The target is a bacterial phytanoyl-CoA dioxygenase family protein.

Target sequence: MTPSAVGTSMCNSGISTFAVVGERERSTCYLFTAWRLSCSLTRRDNESTRKAHKRGVGMSSQLLRAITQQEIEAFHRDGAVLIKGVLPEEWLEKLRQGMEYANDNPDGMSGGMEAVLRIDQFPADRAPDLADVIRSSPIAEVVGTALGTPVRFYMDQMFYKPAGMIFPTPWHQDTCYYNVDGHDLIRAWVCVDPVPRGASLEVVRGSHRWNVTYRPVVGRQPEDDPEGYAQAEAAFEAGEPVIGPESHGQWSYADGFLDPELPLTPDIEGNKESFDVLGWDYEPGDVLLFHGHILHGATGGIELPHPRRAHASMWAGPDIHYVHRKGQVVPDPAALYPLKPKTGQPLADFPEVFPVAWSP

Starting minibinder sequence: MTKEEFLKQIKDLIERVKNNEEISKSELFDSADEYKDYKDDKEIEEAFKDLLEAIVRNGLKNEYYRKYIASIAYFIFF

Predicted starting complex, target first:
């Protein structure tokens, strides 16, 4: 029933040591399994549409203001919107504490250089405060309200940049890096630090509707490691995992190879005046939403006197389905469970792993 | 290679980048692989960070180095 019961095996020698798919650290695996399996993420407006009324004395799950129709329209029109000043301080503090815990307690899903950028996959699996943010904060309400459909939680990431130079984020689309596809995949980007434009994310307005999937550019290409690429291709053809968390920072050998016939991402950074680029100055309490197909990036190279600590959660509408990808860059969250999803299966087939987090 | 040799290599790469001299992708990957042998060495970490920063500063100004931003993201992820 509890997370510790997932390992249920008493095969340990008096310690909780348990290797699972992908060689994930045992404690992290137990936490991830438990919070998703034990969480009944029903509609937040579940017959009790008066959540604000029920929370008359509650502090932690209500927006500081309603999301406006203009913000909803901007999201659908532009593919991204900054929703200013909606997250209560208590949830910012949970985010802050949860990200500091994750940064201090790295595991096999943690990558990067600590002095430059820590990137964590699935930090909510080991940081209880981040699990609380996913389970109970109003972020799911923000996403679902903007999308206009029920939403499921797919996965989360932490992007922890210490004070100093903010390294750039190459321009890319999200969907091609993940084991899901469809129309309604939404990223919620939340930072606990102020971030000027240039160090926060920028998007190409409307690019989520271009109906183009660009070849992923992050990671090792075939010409960089032809032997590793051949091994990854063989694993893909055999239906085996293409990446493993035990490689600590080498999550995909087929990096950038969903399909070598895909067009390369345009050089947006070098040609910004040729594109309709949106960007924002970000303040804690804001939520930046962007569509999974939108081209986005960050110029970086800006010096900040403080960290830039961002939590990025990914949420799925009803049309999102599993995709087995040849060139997987980001670990598949389904691989952390004894699941064998097939390409085309809706996430609704796996509700214990990908629960509904919010319904209209 | 020895720590002293690697530090010299990193500093040489930094100077080449600052002078707009091209470095090969294989040189960058080889340096990143060598860096992993010196994890937790603060002097090496700072020198390698300085190399990555130099590459970023050139990428802001120079198409040649801008194409290396994705390679830098790879090293940061891995």
């Amino acid at each position: 029933m509890t997370p510790s019961a997932v390992g249920t095996s008493m095969c340990n020698s008096g310690i909780s040591t348990f290797a699972v798919v992908g060689e994930r650290e045992r404690s992290t695996c137990y936490l991830f399994t438990a919070w998703r399996l034990s969480c009944s993420l029903t509609r937040r407006d579940n017959e009790s549409t008066r959540k604000a009324h029920k929370r008359g004395v509650g502090m932690s799950s209500q927006l500081l203001r309603a999301i406006t129709q203009q913000e909803i329209e901007a999201f659908h029109r532009d593919g991204a919107v900054l929703i200013k000043g909606v997250l209560p301080e208590e949830w910012l503090e949970k985010l802050r504490q949860g990200m500091e815990y994750a940064n201090d307690n790295p595991d096999g899903m943690s990558g990067g250089m600590e002095a430059v950028l820590r990137i964590d996959q699935f930090p909510a699996d080991r940081a209880p405060d981040l699990a609380d943010v996913i389970r109970s904060s109003p972020i799911a309400e923000v996403v679902g309200t903007a999308l206009g459909t029920p939403v499921r939680f797919y996965m989360d990431q932490m992007f922890y940049k210490p004070a100093g130079m903010i390294f750039p984020t190459p321009w890319h689309q999200d969907t091609c890096y993940y084991n899901v596809d469809g129309h309604d995949l939404i990223r919620a980007w939340v930072c606990v630090d102020p971030v000027p434009r240039g160090a926060s994310l920028e998007v190409v307005r409307g690019s989520h509707r271009w109906n183009v999937t660009y070849r992923p550019v992050v990671g090792r290409q075939p010409e960089d490691d032809p032997e590793g690429y051949a091994q990854a291709e063989a694993a893909f053809e055999a239906g085996e995992p293409v990446i493993g968390p035990e490689s600590h920072g080498q999550w995909s050998y087929a990096d950038g190879f969903l399909d070598p016939e895909l067009p390369l991402t345009p050089d947006i950074e070098g040609n910004k005046e040729s594109f309709d680029v949106l960007g924002w100055d970000y303040e804690p309490g804001d939520v930046l939403l962007f569509h999974g197909h939108i081209l986005h990036g960050a110029t970086g190279g800006i010096e900040l006197p403080h960290p830039r600590r961002a939590h990025a959660s990914m949420w799925a509408g009803p049309d999102i389905h599993y995709v087995h990808r040849k060139g997987q860059v980001v670990p598949d969250p389904a691989a952390l469970y004894p699941l064998k999803p097939k390409t085309g299966q809706p996430l609704a087939d796996f509700p214990e792993v990908f629960p509904v987090a919010w319904s209209p | 290679m020895t720590k002293e040799e690697f530090l010299k290599q990193i500093k040489d790469l930094i100077e080449r980048v600052k002078n707009n001299e091209e470095i090969s992708k294989s040189e960058l990957f080889d340096s990143a692989d060598e860096y992993k042998d010196y994890k937790d060495d603060k002097e090496i970490e700072e020198a390698f960070k300085d190399l990555l920063e130099a590459i970023v500063r050139n990428g802001l100004k120079n198409e040649y180095y801008r194409k290396y931003i994705a390679s830098i993201a790879y090293f940061i992820f891995f």

Every structure and binding outcome here is a computed prediction, with no experimental measurement behind it.

## Position 77

What happens with F77I, which replaces a binder ring resting against the target's I119 and V218? Predicted binding is about the same, so the starting design remains the parent, the design each new candidate is built from and compared with. I77 keeps I119, trades V218 for L117 and forms a backbone hydrogen bond with the target's G112. These exchanges may roughly cancel.

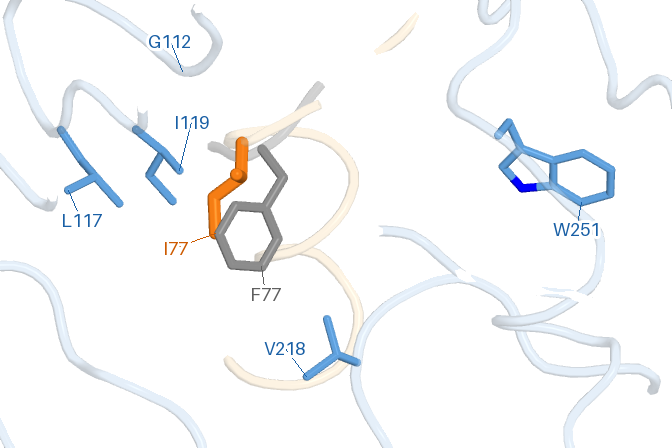
F77I, with the old side chain in gray, the new one in orange and target residues G112, L117, I119, V218 and W251 in blue. Dashes in these pictures mark polar contacts in a single prediction; only those that persist from model to model count as bonds in the text.

## Position 75

Does F75I matter, given that the binder's F75 has no lasting contact with the target? The edit is predicted to strengthen binding, and this candidate becomes the parent. I75 makes no lasting contact either, but its neighbors do: Y74 now reaches the target's V218, and I76 forms a backbone hydrogen bond with M113. The effect is probably indirect, perhaps through how the binder's fourth helix settles.

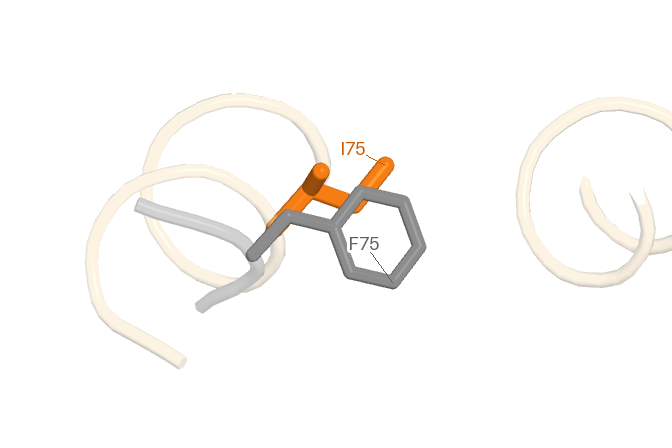
F75I, with no target residue near enough to be drawn.

## Position 52

The binder's L52 lies against the target's F167, so what does L52F do? Computed binding is essentially unchanged, and the parent stays. The new ring only grazes F167, and the hydrogen bond from binder I76 to target M113 disappears. Contacts gained with the target's E114 and A115 may compensate.

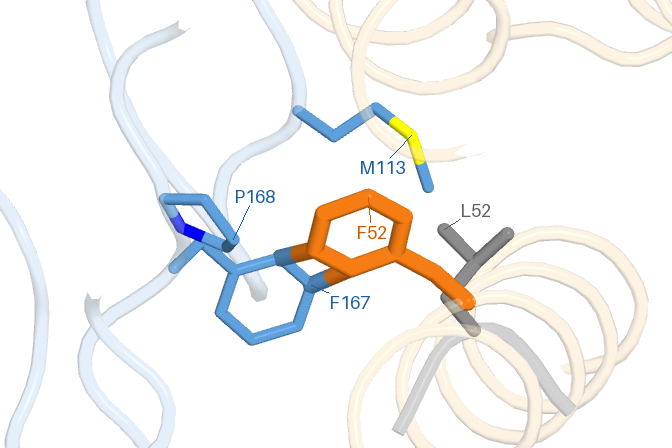
L52F beside target residues M113, F167 and P168.

## Position 56

How does V56A fare, shrinking a binder side chain that meets the target's M165, F167 and P168? It is computed to be about neutral and is not kept. Alanine loses M165 but retains F167 and P168, suggesting that a small nonpolar group is enough here.

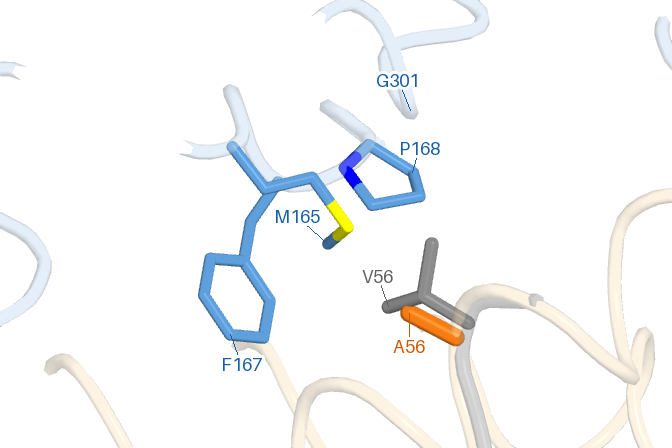
V56A with target residues M165, F167, P168 and G301.

## Position 66

What follows from R66L, when the binder's arginine forms a salt bridge with the target's D267 and lies along E269 and G270? The candidate is expected to be a weaker binder and is dropped. Leucine only brushes E269, and the binder shifts on the target. This acidic patch probably favors a long, positively charged partner.

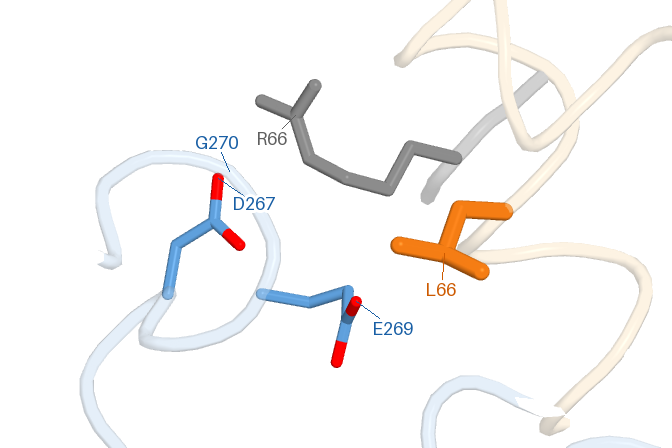
R66L near target residues D267, E269 and G270.

## Position 45

The binder's E45 touches the target's A115 and hydrogen bonds to its backbone; what does reversing the charge with E45R do? Predicted binding hardly moves, and the parent is retained. Arginine gives up A115 and only skims M113, while binder L52 gains contact with M113. The original hydrogen bond appears dispensable.

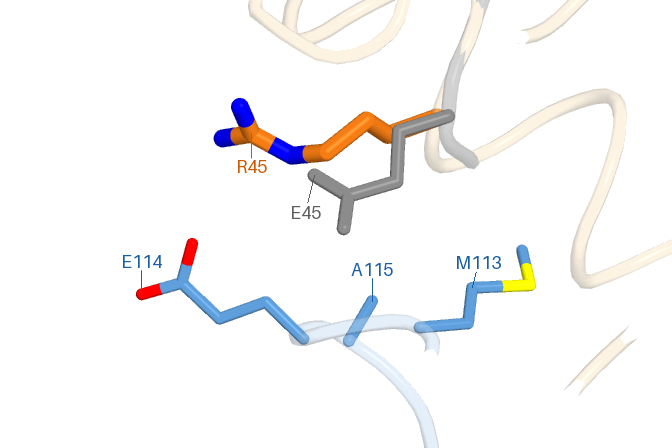
E45R alongside target residues M113, E114 and A115.

## Positions 45, 56 and 76

What about E45D+V56I+I76G? In the parent, E45 meets the target's A115, V56 meets M165, F167 and P168, and I76 sits against V116, L117 and F167 while bonding to the backbone of M113. The combination is computed to be unfavorable and is set aside.

The binder moves, D45 keeps only faint contacts and I56 loses M165. G76 forms a backbone hydrogen bond with the target's G112 but has no side chain to cover the hydrophobic patch. That loss is a plausible cause, though the edits cannot be separated here.

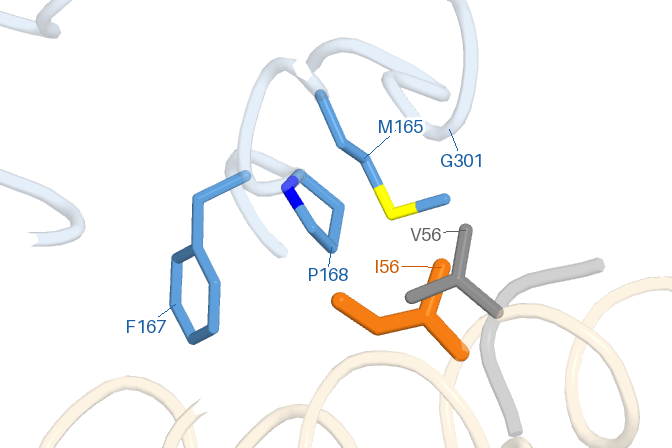
V56I with target residues M165, F167, P168 and G301.

## Position 77 with I75 in place

How does F77I behave in the parent carrying F75I, where F77 contacts the target's L117, I119 and V218? Here it is predicted to strengthen binding, and it is carried forward. I77 stays against I119 and forms the backbone hydrogen bond with G112. That bond also appeared when the edit was neutral, so the contacts don't fully explain the gain. The edit's value seems to depend on the nearby residue at 75.

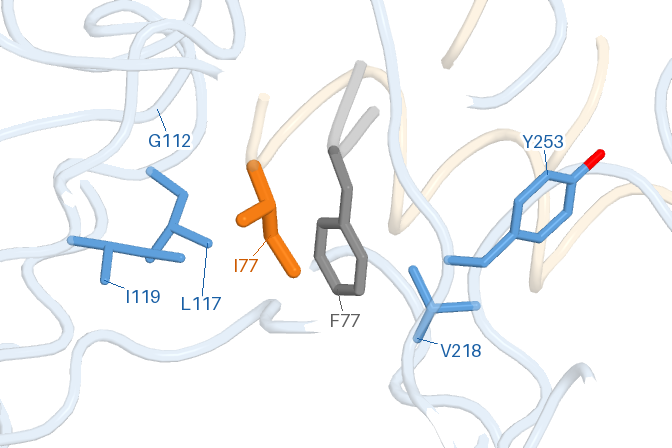
F77I among target residues G112, L117, I119, V218 and Y253.

## Position 70

What does A70Y do to a binder position where alanine touches the target's V217? It is predicted to weaken binding, so the alanine stays. Tyrosine contacts P168 instead of V217. The ring may be too large to sit where the methyl group did.

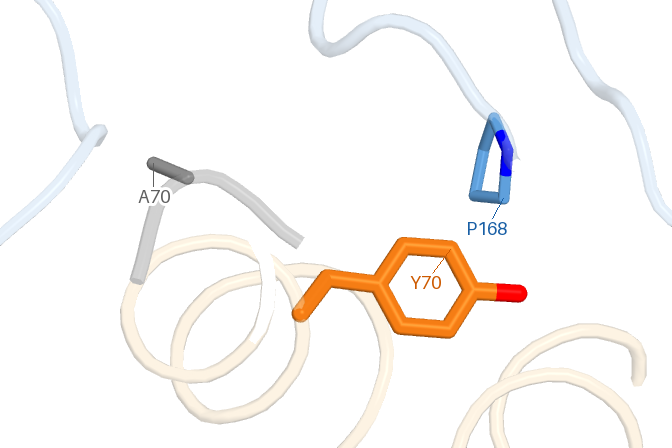
A70Y near target P168, with the old binder laid onto the new pose.

## Positions 23, 53 and 69

How does I23V+E53I+I69F compare? The binder's I23 is in a loop with no regular target contact, E53 lies against the target's M165 and F167, and I69 meets P168. This candidate is expected to be a stronger binder and takes over as the parent.

Each new residue has the same partners as the old one, V23 still having none, and binder Y74 gains contact with the target's R220. Isoleucine plausibly suits the greasy M165 and F167 better than glutamate, and aromatic rings often sit well against proline. No single edit can be credited, however.

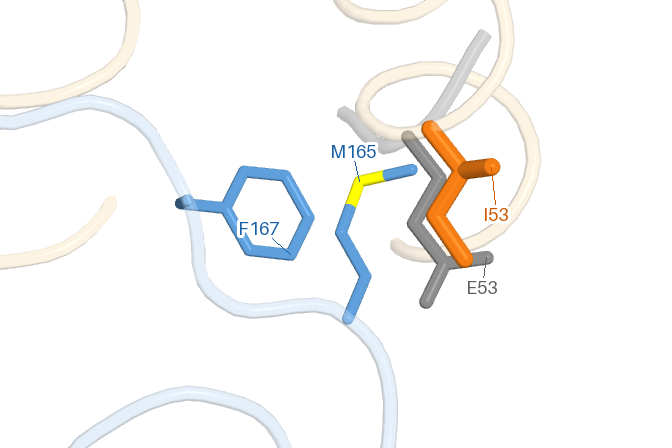
E53I beside target residues M165 and F167.

## Position 70 in the new parent

With the binder's A70 now resting on the target's P170, what does A70Y do? The edit is computed to be unfavorable and is left behind. Tyrosine reaches both P170 and V217, and binder F29 and D33 engage the target's R220. But binder I72 loses F167 and Y74 loses R220, as though the added bulk disturbs the seating of the helix.

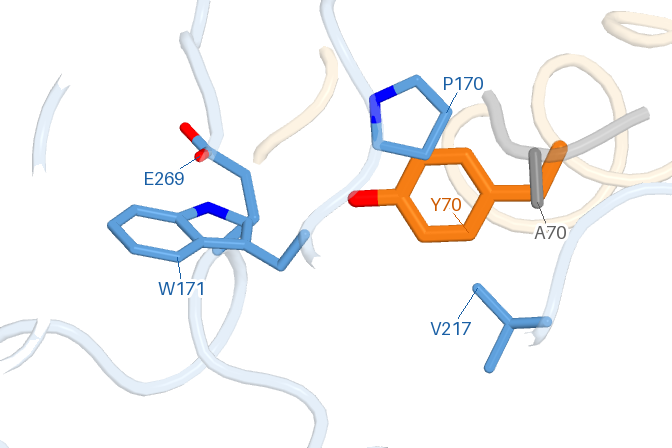
A70Y with target residues P170, W171, V217 and E269.

## Positions 70, 74 and 76

What comes of A70Y+Y74M+I76V? Besides A70 on the target's P170, this changes Y74, which lies along V218, G219 and R220 and hydrogen bonds to D255, and I76, which engages M113, V116, L117 and F167. The candidate is expected to be a much weaker binder, and the parent stands.

The binder repositions. Y70 keeps P170 and gains a backbone hydrogen bond with G219, but M74 touches only V218 and V329, and V76 loses steady contact altogether. The damage may be spread across the helix, and this candidate alone cannot apportion it.

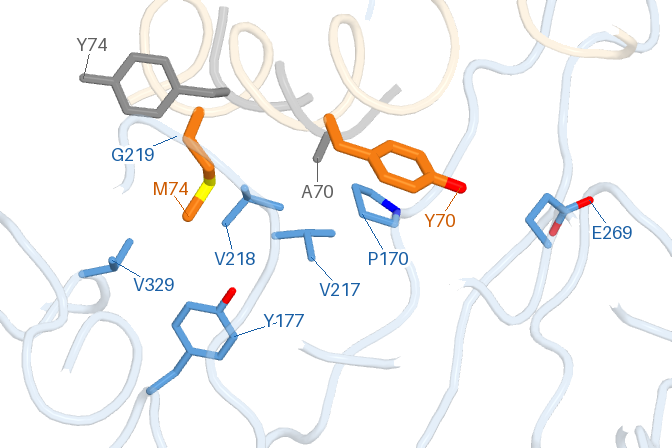
Y74M and A70Y with target residues including P170, V217, V218, G219 and V329.

## Position 76

What does I76V do alone, trimming one carbon from the binder residue that meets the target's V116, L117 and F167 and bonds to M113? It is predicted to weaken binding and is not adopted. Valine makes only glancing contact with M113, the binder shifts, and its I72 and A73 lose F167 and P170. Isoleucine's reach seems necessary to fill this patch, consistent with the earlier candidate containing glycine here.

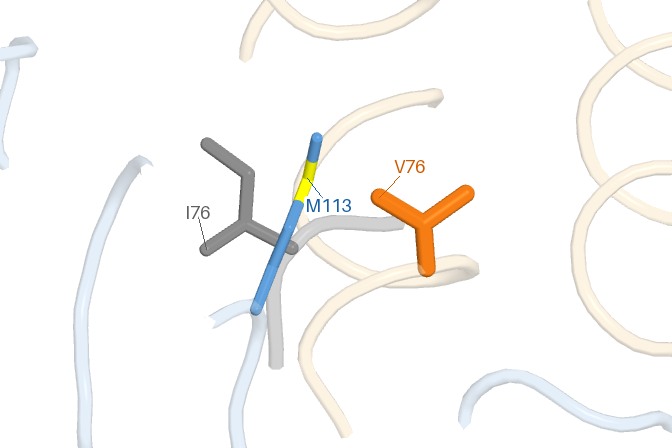
I76V near target M113, with the old binder laid onto the new pose.

## A hydroxyl at position 56

V56T keeps the shape of the binder's valine, which touches the target's M165, F167 and P168, so how much does polarity matter? The edit is computed to be strongly unfavorable, and valine stays. Threonine retains M165 and P168, but both it and binder I72 lose F167. Since alanine was tolerated in an earlier parent, the likely problem is a hydroxyl placed against a nonpolar surface.

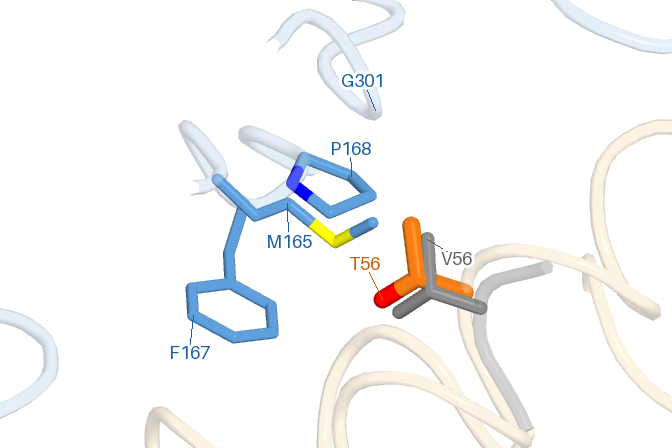
V56T with target residues M165, F167, P168 and G301.

## Position 74

What is the effect of Y74M by itself, replacing the binder tyrosine that spans the target's V218, G219 and R220 and bonds to D255? It is predicted to weaken binding sharply and is discarded. Methionine keeps V218 and finds Y253, but loses the other partners as the binder slides. Tyrosine probably serves twice here, with a flat ring for the loop and a hydroxyl for the aspartate.

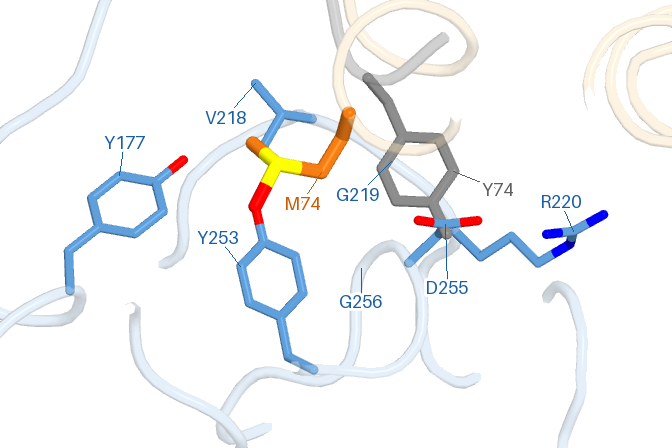
Y74M among target residues including V218, G219, R220, Y253 and D255.

## Positions 31, 56 and 78

How does S31A+V56T+F78Y fare? The binder's S31 has no consistent target contact, V56 meets the target's M165, F167 and P168, and F78 rests on W251. A much weaker binder is expected, so the parent is unchanged.

The binder changes position, A31 remains out of contact, T56 again misses F167, and Y78 trades W251 for V329. V56T alone gave a large predicted loss, so this says little about the other two edits.

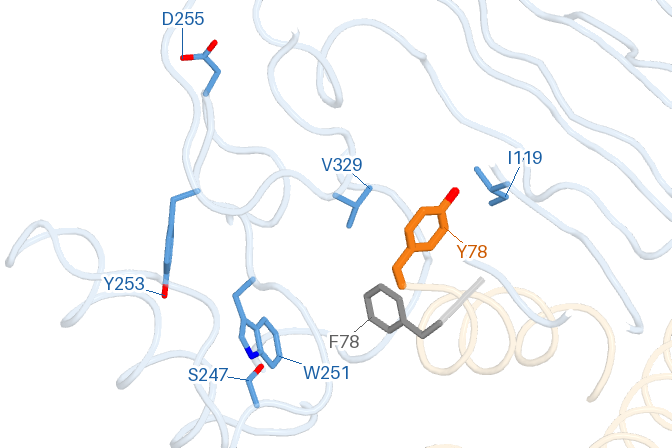
F78Y with target residues including W251, Y253, D255 and V329.

## Phenylalanine at position 70

What happens with A70F, which puts a ring with no hydroxyl where the binder's alanine meets the target's P170? It is computed to be highly unfavorable and is not taken up. F70 spreads over the target's P168, T169 and P170, while binder F48, I72 and A73 lose M113, F167 and P170, respectively. Both aromatic residues tried here fare poorly, which points to size as the problem.

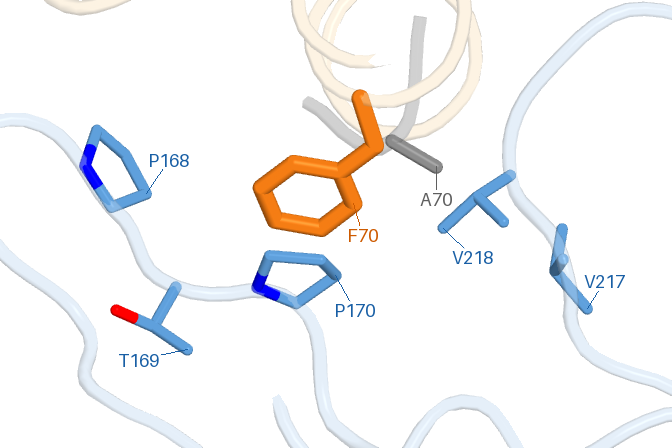
A70F with target residues P168, T169, P170, V217 and V218.

## What the predictions favor

The best design carries I23V+E53I+I69F+F75I+F77I. It is expected to be a much stronger binder than the start, and its interface is predicted with confidence.

Final sequence: MTKEEFLKQIKDLIERVKNNEEVSKSELFDSADEYKDYKDDKEIEEAFKDLLIAIVRNGLKNEYYRKYFASIAYIIIF

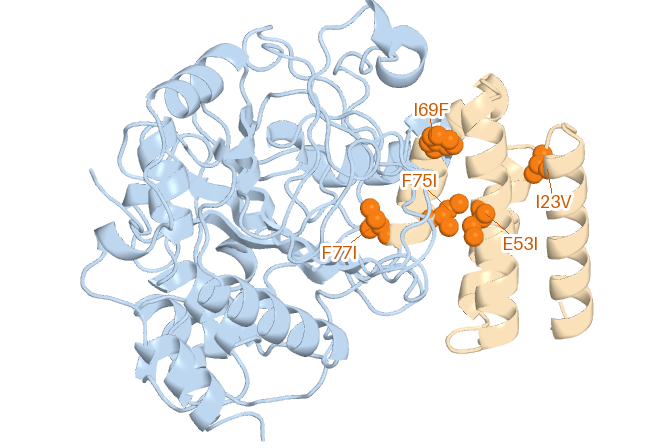
The final complex, with the target in pale blue, the binder in pale orange and the side chains that differ from the start as orange spheres.

The predictions favor a mostly nonpolar face on the binder's third and fourth helices. Position 56 wants a small nonpolar residue against the target's M165, F167 and P168, and isoleucine at 76 covers V116, L117 and F167. Isoleucine at 77 suits the area around G112 and I119 when paired with isoleucine at 75. I53 and F69 fit the same nonpolar pattern, though they were only tested together with V23.

Two polar interactions look worth keeping: binder Y74 with the target's D255, and binder R66 with D267. Position 70 is best left as alanine beside P170, while 45 and 52 tolerate the single edits tried.

Avoid aromatic bulk at 70, a hydroxyl at 56, a shorter side chain at 76, methionine at 74 and loss of the charge at 66. New contacts are not enough by themselves: binder F29 and D33 repeatedly reach the target's R220 in candidates predicted to be weaker, all of which lose the contact between binder I72 and target F167.